Engineer: The target is a bacterial Cro/C1-type HTH DNA-binding domain-containing protein: MTDVVALRKCIEDSGMTMVFISNKTGMLRETLYNRLSDKKSDFKASEIIKLSDVLGLSNKERDAIFFANESELNSRTEDEAKEVV

The starting antibody Fv, numbered sequentially along each chain, is: VH: EVQLQESGPSLVKPSQTLSLTCSVTGDSITSKLWSWIRKFPGNKLEYMGYIYYDGEIHYHPSLKSRISITRDTSKNQHYLQLSSVTTEDTATYYCANNLWAYWGEGTLVTVSA VL: DIVLTQSPATLSVTPGDSVSLSCRASQSVQKQLHWYQQKSHESPRLLIKYASTLHSGIPSRFSGSGSGTDFTLSINSVETEDFGMYFCQQNEDEPITFGGGTKLEIK

The two are predicted to dock like this:
């Protein structure tokens, strides 16, 4: 679940141009505007990674905006995999 | 409580290089976007360029051949160099963060023989 | 480059008047349009971001509207502290550009 209000605030606070974000993420500007509308947003995993990198989000900030539960699951899965191996 | 302060010479001769320093306190220059802006006589504002948190730099296309923006993260400072100046480069130079909220006091640089 | 045209160039008013300042873009900037105030001997101050969002700490007598190419900054009941220059600025496309400004002065 994406907190679009928080994401828009991050983008706004960055001061970046929409062209720059589009070029760095590979997302068309139209796609970015559609994702940032008040309508339902459904970001792909690759888009989340690229946006998080462009905005300089910590893992905590990324998870708070995009995937709080998914981040916890991924962290536990990685640790469990190392122990088994 | 972010504060920005420009420093450097107020008079530069034509063909020389203009060099300015922006000193930042109250925030890390690696956590935000930081830019240089100038205001010409007659109140025209121009973004000159900006540096991203990861060190990537974007210049105004009209300045790209003459401009250099660098930083020293250990001193928390940004630097502007503008080479081959002419009297058309006379302006008040500001550093600012790209959050639109914080601007330096500005420093007037006059280019005169 | 996206050209921002501000009008009027000068606006003379009495404290207590309500005013509107215009900014017109040469092509659509969506809502990527911001307003700054610059008083004599001061640095610019952000008033309105993204066409209509009031920046933190800015008095509610300031408001912004518009999208696309036509934008308005409104000041309801001008105060003596409000006199100075007002600039619009866009960050839809590069290079980032500013308008030529509107001078708000006492009548």
């Amino acid at each position: 679940m994406t907190d679009v209000v928080a994401l828009r605030k991050c983008i706004e606070d960055s001061g970046m141009t929409m062209v720059f974000i589009s070029n760095k993420t590979g997302m068309l500007r139209e796609t970015l505007y559609n994702r940032l509308s008040d309508k339902k947003s459904d970001f792909k995993a690759s888009e989340i990674i690229k946006l998080s990198d462009v905005l300089g989000l910590s893992n905590k900030e990324r998870d708070a905006i995009f995937f709080a539960n998914e981040s916890e699951l991924n962290s536990r899965t990685e640790d469990e995999a190392k122990e088994v191996v | 409580e972010v504060q920005l302060q420009e420093s450097g010479p107020s008079l530069v001769k034509p063909s020389q290089t203009l060099s300015l320093t922006c000193s930042v306190t109250g925030d890390s220059i690696t956590s935000k976007l930081w830019s240089w802006i100038r205001k010409f006589p007659g109140n025209k504002l121009e973004y000159m360029g900006y540096i991203y948190y990861d060190g990537e730099i974007h210049y105004h296309p009209s300045l790209k051949s003459r401009i250099s923006i660098t930083r020293d993260t250990s001193k928390n400072q940004h630097y502007l160099q503008l080479s081959s100046v002419t009297t058309e480069d006379t302006a008040t130079y500001y550093c600012a963060n790209n959050l639109w909220a914080y601007w330096g006091e500005g420093t007037l640089v006059t280019v005169s023989a | 480059d996206i050209v921002l045209t501000q009008s009027p160039a000068t606006l003379s008013v009495t404290p207590g008047d309500s005013v509107s300042l215009s900014c017109r873009a040469s092509q659509s900037v969506q809502k990527q349009l911001h307003w700054y105030q610059q008083k004599s001997h001061e640095s610019p101050r952000l008033l309105i971001k993204y066409a209509s969002t009031l920046h933190s700490g800015i008095p509610s007598r300031f408001s912004g509207s518009g999208s696309g190419t036509d934008f308005t900054l409104s000041i309801n009941s001008v105060e003596t502290e409000d006199f100075g220059m007002y600039f619009c600025q866009q960050n839809e496309d590069e290079p980032i550009t500013f308008g030529g400004g509107t001078k708000l002065e006492i009548k």

Analyst: All structures here, and all judgments of whether binding rises, falls or holds, are computed rather than measured.

Engineer: Heavy Y53→A with light E94→L and I96→L: keep or toss?

Analyst: Either; predicted binding is unaffected, so the starting design remains the current lead. In CDR-H2, alanine gives up tyrosine's hydrogen bonds to the backbone of target D53 and V54. In CDR-L3, L94 trades a hydrogen bond to target T17 for nonpolar contact with V19, while L96 still touches T17. The contacts don't explain why the losses cost so little.

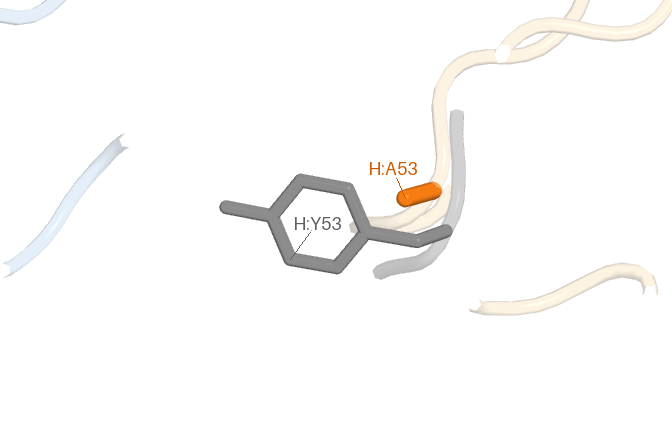
Heavy Y53→A, with the old binder overlaid on the new pose and no target residue close enough to draw; close-ups show old side chains gray, new ones orange and target residues blue. Only one of the repeated predictions is pictured each time, with dashes for its possible hydrogen bonds; the discussion ignores those that don't recur across predictions.

Engineer: Does heavy Y53→H alone weaken or strengthen binding?

Analyst: It strengthens predicted binding and becomes the current lead. Histidine keeps the hydrogen bond to target V54's backbone and the contact with G56, though not the bond to D53. Heavy E56 also gains contact with target F20. A smaller polar ring may fit this backbone more comfortably.

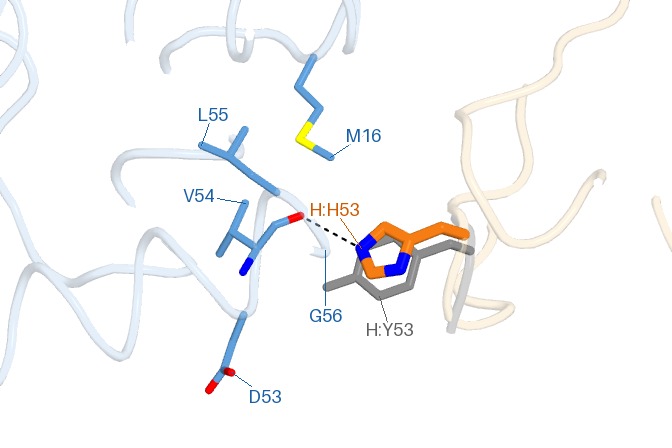
Heavy Y53→H beside target M16, D53, V54, L55 and G56.

Engineer: Does heavy L99→M make the antibody stick better?

Analyst: No, modelled binding gets worse. This CDR-H3 leucine only grazes target D13, and methionine finds no lasting contact. Heavy Y52 gains a hold on target V54, but heavy E56 leaves F20 and light E94 loses its bond to T17, so the cost may be indirect.

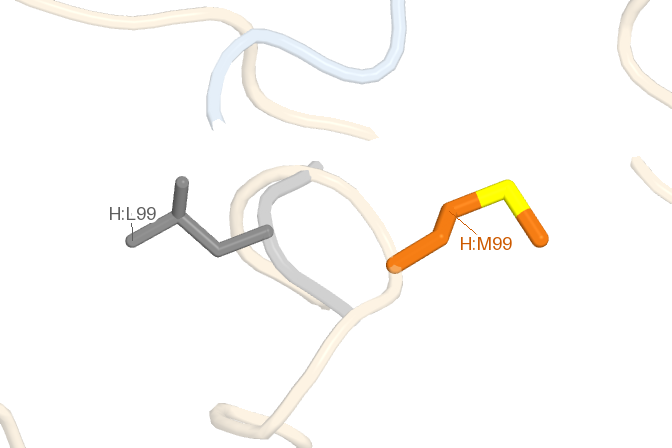
Heavy L99→M, with the old binder overlaid on the new pose and no target residue near enough to show.

Engineer: Is heavy L99→R with light E92→W and E94→T harmful or helpful?

Analyst: Very harmful, the prediction suggests, and the mutant cannot be placed reliably on the target. In the current lead, E92 of CDR-L3 forms a salt bridge with target R29 and hydrogen-bonds to Y33, while light E94 bonds to T17. Tryptophan cannot supply that charge, a plausible cause, though the replacements come together.

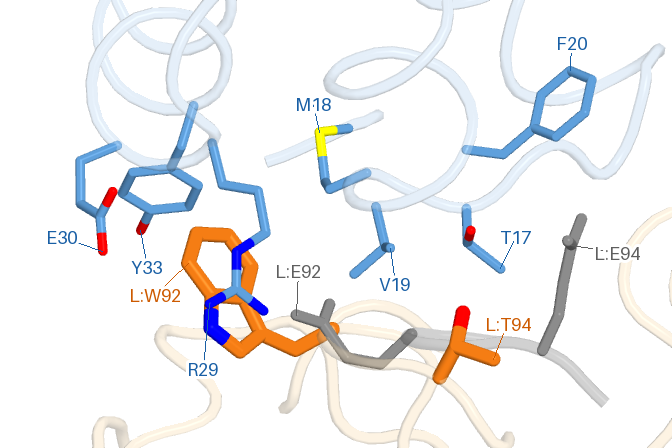
Light E92→W and E94→T near target T17, V19, R29 and Y33.

Engineer: Keep or toss heavy Y52→W?

Analyst: Toss; predicted binding worsens. Tryptophan retains this CDR-H2 tyrosine's contacts with target M16 and F20 and reaches K24. However, heavy H53 loses its bond to target V54, and heavy E56 loses F20. The larger ring may crowd its neighbors.

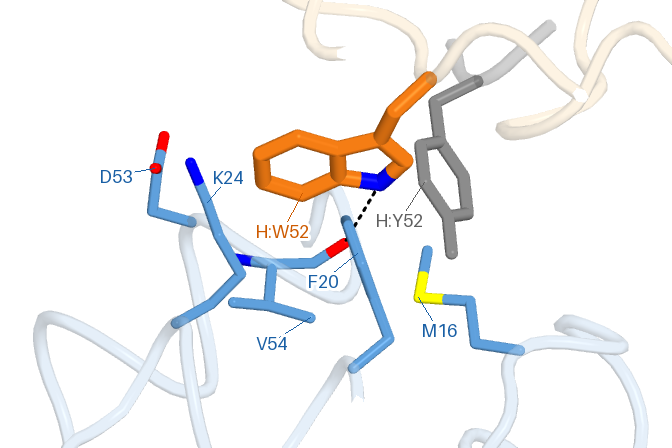
Heavy Y52→W beside target M16, F20 and K24.

Engineer: Does light Q30→V weaken or strengthen binding?

Analyst: Neither; the prediction is steady, and the current lead stays. Both side chains rest against target Y33 from CDR-L1, so glutamine's amide seems dispensable.

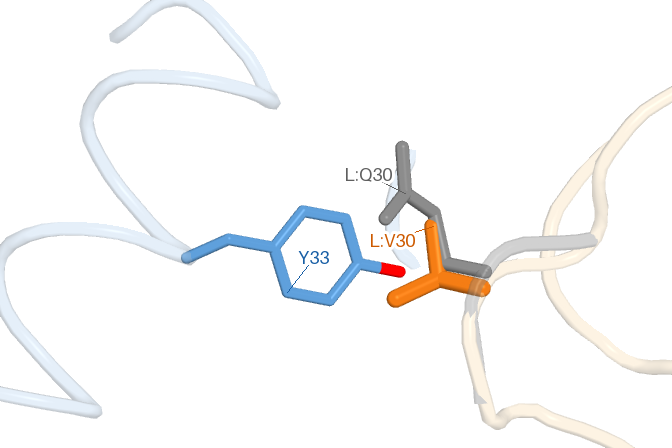
Light Q30→V beside target Y33.

Engineer: Does heavy Y52→I improve the grip?

Analyst: No, computed binding stays roughly where it was, so it isn't carried forward. Isoleucine covers target M16 and F20 as tyrosine does, although light E94's bond to T17 drops out. This greasy patch apparently needs no aromatic partner.

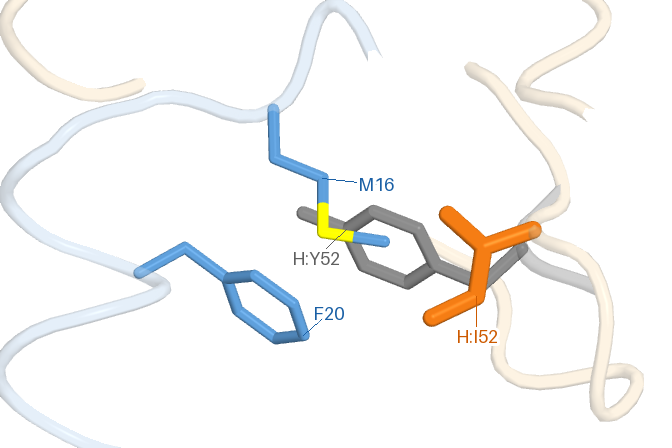
Heavy Y52→I beside target M16 and F20.

Engineer: Are heavy L33→M and Y52→R with light Y50→F harmful or helpful?

Analyst: Neither, by prediction; the current lead stands. In CDR-H1, methionine settles against target G15 and M16, where leucine only skims the surface. Heavy R52 keeps target F20 and bonds to V54's backbone, but heavy H53 loses that same bond. In CDR-L2, phenylalanine touches target E12 as tyrosine does. Gains and losses may cancel.

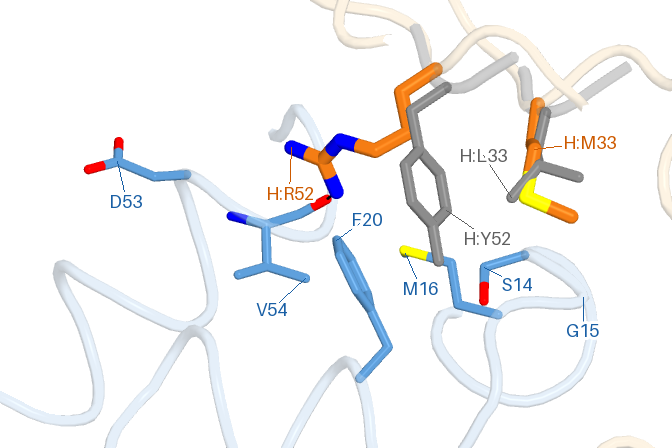
Heavy Y52→R and L33→M near target G15, M16, F20 and V54.

Engineer: Light Y50→V: keep or toss?

Analyst: Keep; predicted binding improves, making this the current lead. Valine still touches target E12, and light N91 gains contact with T17. Removing the ring may let the light chain settle better, though the contacts change little.

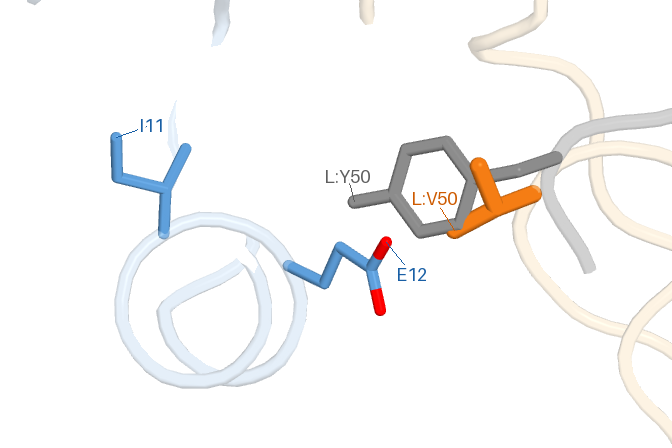
Light Y50→V beside target I11 and E12.

Engineer: Do light Q32→V, E92→I and E94→N weaken or strengthen binding?

Analyst: They greatly weaken it in the prediction, leaving no trustworthy pose. In the current lead, Q32 of CDR-L1 lies against target M18, light E92 holds R29 and Y33, and light E94 bonds to T17. Again both CDR-L3 acids are removed, which suggests they matter without isolating either.

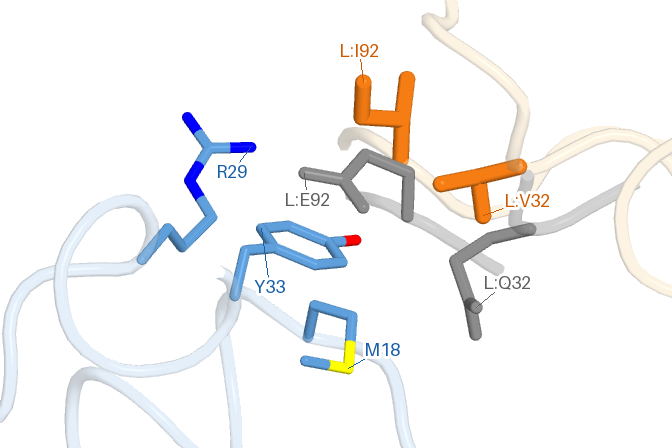
Light E92→I and Q32→V, overlaid on the earlier design's pose, near target M18, R29 and Y33.

Engineer: Does heavy E56→D with light Q32→R and E94→D make it stick better?

Analyst: Yes, modelled binding improves, and the current lead takes all three. The shorter acids preserve their partners: heavy D56 in CDR-H2 pairs with target K24, and light D94 bonds to T17. Light R32 keeps target M18 and adds a hydrogen bond to M16's backbone, as suits a long donor. That may help, but the credit belongs to the set.

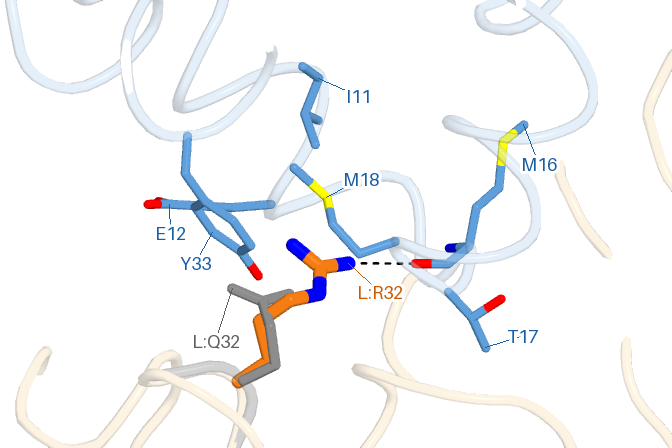
Light Q32→R near target E12, M16, T17 and M18.

Engineer: Is heavy L99→R alone harmful or helpful?

Analyst: Apparently neither; predicted binding holds, and leucine stays. Arginine exchanges contact with target G15 for a salt bridge to D13, perhaps offset by the cost of shedding water. Its tolerance here points toward the light-chain replacements in the earlier mutant containing it.

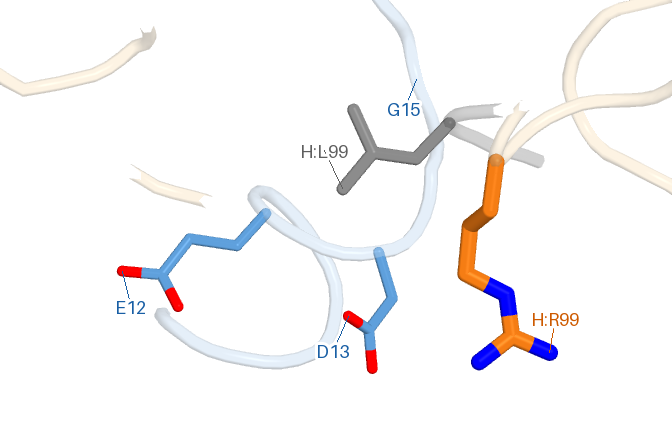
Heavy L99→R beside target E12, D13 and G15.

Engineer: Heavy Y50→R and Y52→V with light D93→F: keep or toss?

Analyst: Keep; computed binding improves, and this becomes the current lead. In CDR-H2, R50 just reaches target T17 and F20, where tyrosine had no lasting contact, and V52 keeps F20 but releases M16. In CDR-L3, F93 retains target V19 and adds R29, whose flat charged group can suit an aromatic ring. Heavy K32 also gains a bond to target G56's backbone, and heavy D54 pairs with K24. No replacement can be credited separately.

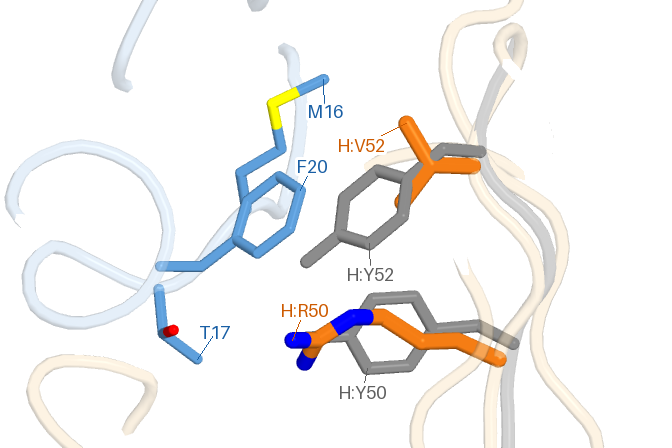
Heavy Y52→V and Y50→R near target M16, T17 and F20.

Engineer: Do heavy L33→A and H53→Y with light F93→D weaken or strengthen binding?

Analyst: They weaken predicted binding. Alanine barely reaches target G15, which leucine covers, and light D93 loses contact with R29. Tyrosine touches more of the target than histidine, but drops the bond to V54, while heavy K32 and L99 lose backbone hydrogen bonds. The damage seems distributed.

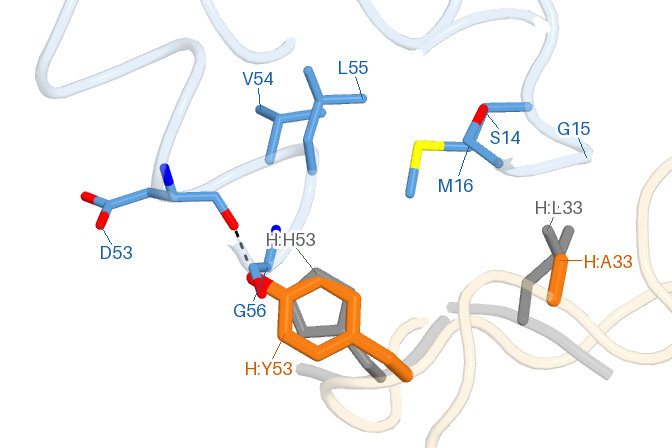
Heavy H53→Y and L33→A near target G15, M16, D53, V54 and G56.

Engineer: Do heavy L33→A and L99→P with light V50→Y tighten the hold?

Analyst: No, modelled binding worsens. Heavy L99 now makes a backbone hydrogen bond with target D13; proline, which has no backbone NH, loses it and scarcely makes contact. Heavy A33 still touches target G15, and light Y50 adds V84 to E12, although that reverses an earlier favorable replacement. Proline and tyrosine are both plausible contributors.

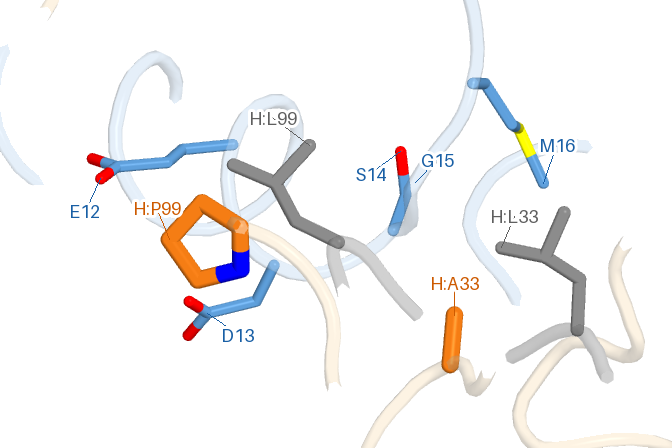
Heavy L99→P and L33→A near target E12, D13, S14 and G15.

Engineer: Is heavy N98→Q harmful or helpful?

Analyst: Neither, as computed, so asparagine stays. The longer CDR-H3 amide keeps target S14 and bonds to D13's backbone, but heavy L99 loses its bond there and heavy K32 loses its bond to G56. It looks like an even exchange.

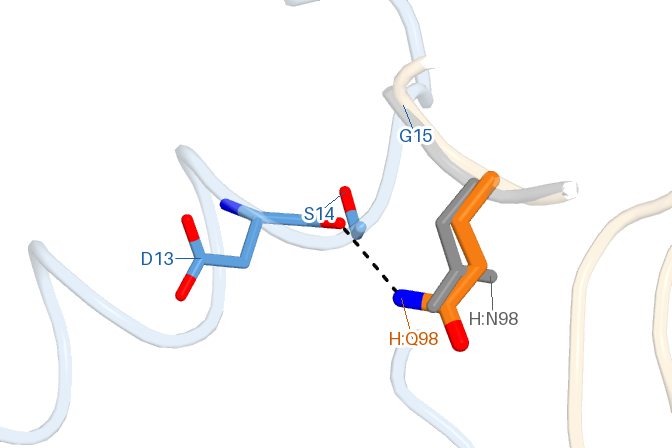
Heavy N98→Q beside target D13, S14 and G15.

Engineer: Heavy H53→Y with light F93→R and D94→E: keep or toss?

Analyst: Toss; predicted binding is far worse. Light R93 replaces packing on target V19 and R29 with a positive charge near R29, so repulsion is a likely contributor. Light E94 keeps target T17, but light N91 loses its backbone bond with M18. Heavy Y53 bonds extensively along target D53 to G56, yet that does not rescue the mutant.

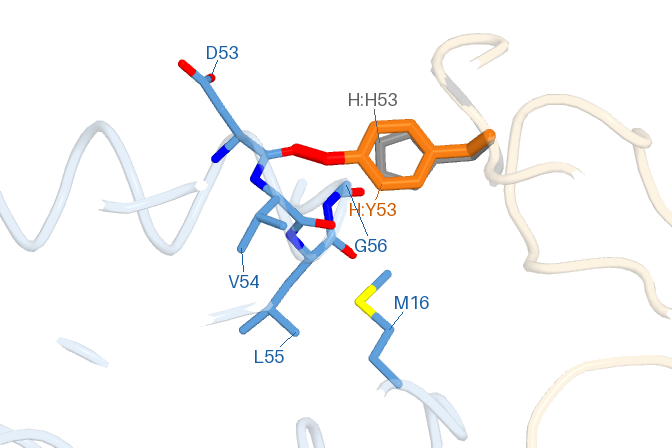
Heavy H53→Y beside target M16, D53, V54, L55 and G56.

Engineer: Does heavy L99→T weaken or strengthen binding?

Analyst: Neither; the prediction is steady and the current lead remains. Threonine still touches target D13 but loses G15 and the backbone bond. Heavy N98 bonds to target D13 instead, perhaps compensating, though heavy K32, D54 and D56 also shed contacts.

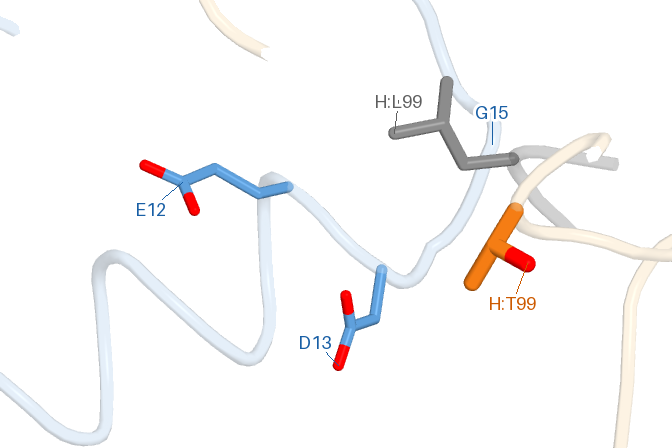
Heavy L99→T beside target E12, D13 and G15.

Engineer: Which design comes out best overall?

Analyst: The current lead, with heavy Y50→R, Y52→V, Y53→H and E56→D, and light Q32→R, Y50→V, D93→F and E94→D. Its predicted binding is far better than the starting design's, and its interface is modelled with confidence.

Its sequence is: VH: EVQLQESGPSLVKPSQTLSLTCSVTGDSITSKLWSWIRKFPGNKLEYMGRIVHDGDIHYHPSLKSRISITRDTSKNQHYLQLSSVTTEDTATYYCANNLWAYWGEGTLVTVSA VL: DIVLTQSPATLSVTPGDSVSLSCRASQSVQKRLHWYQQKSHESPRLLIKVASTLHSGIPSRFSGSGSGTDFTLSINSVETEDFGMYFCQQNEFDPITFGGGTKLEIK

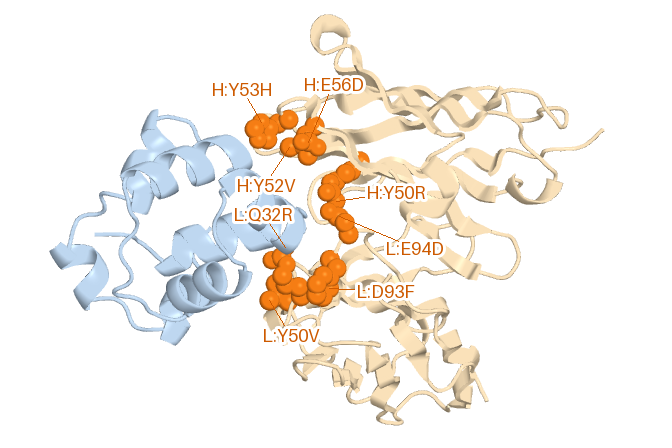
The whole final complex, with the target pale blue, the binder pale orange and side chains that differ from the start as orange spheres.

Engineer: What does this target want from a binder?

Analyst: The predictions favor acids facing its basic and polar groups: light E92 at target R29 and Y33, light D94 at T17, and heavy D54 and D56 at K24. They also favor hydrogen bonds to its exposed backbone, from light R32, N91 and E92 along target G15 to V19, and from heavy K32 and H53 along D53 to G56.

For packing, compact side chains suffice at heavy 52, against target F20, and light 50, against E12. Light F93 appears to suit target V19 and R29, though that evidence comes from combined replacements.

The predictions discourage tryptophan at heavy 52, methionine at heavy 99, and returning to tyrosine at heavy 53 or light 50. With less certainty, they argue against proline at heavy 99, a positive charge at light 93, and removing both acids at light 92 and 94.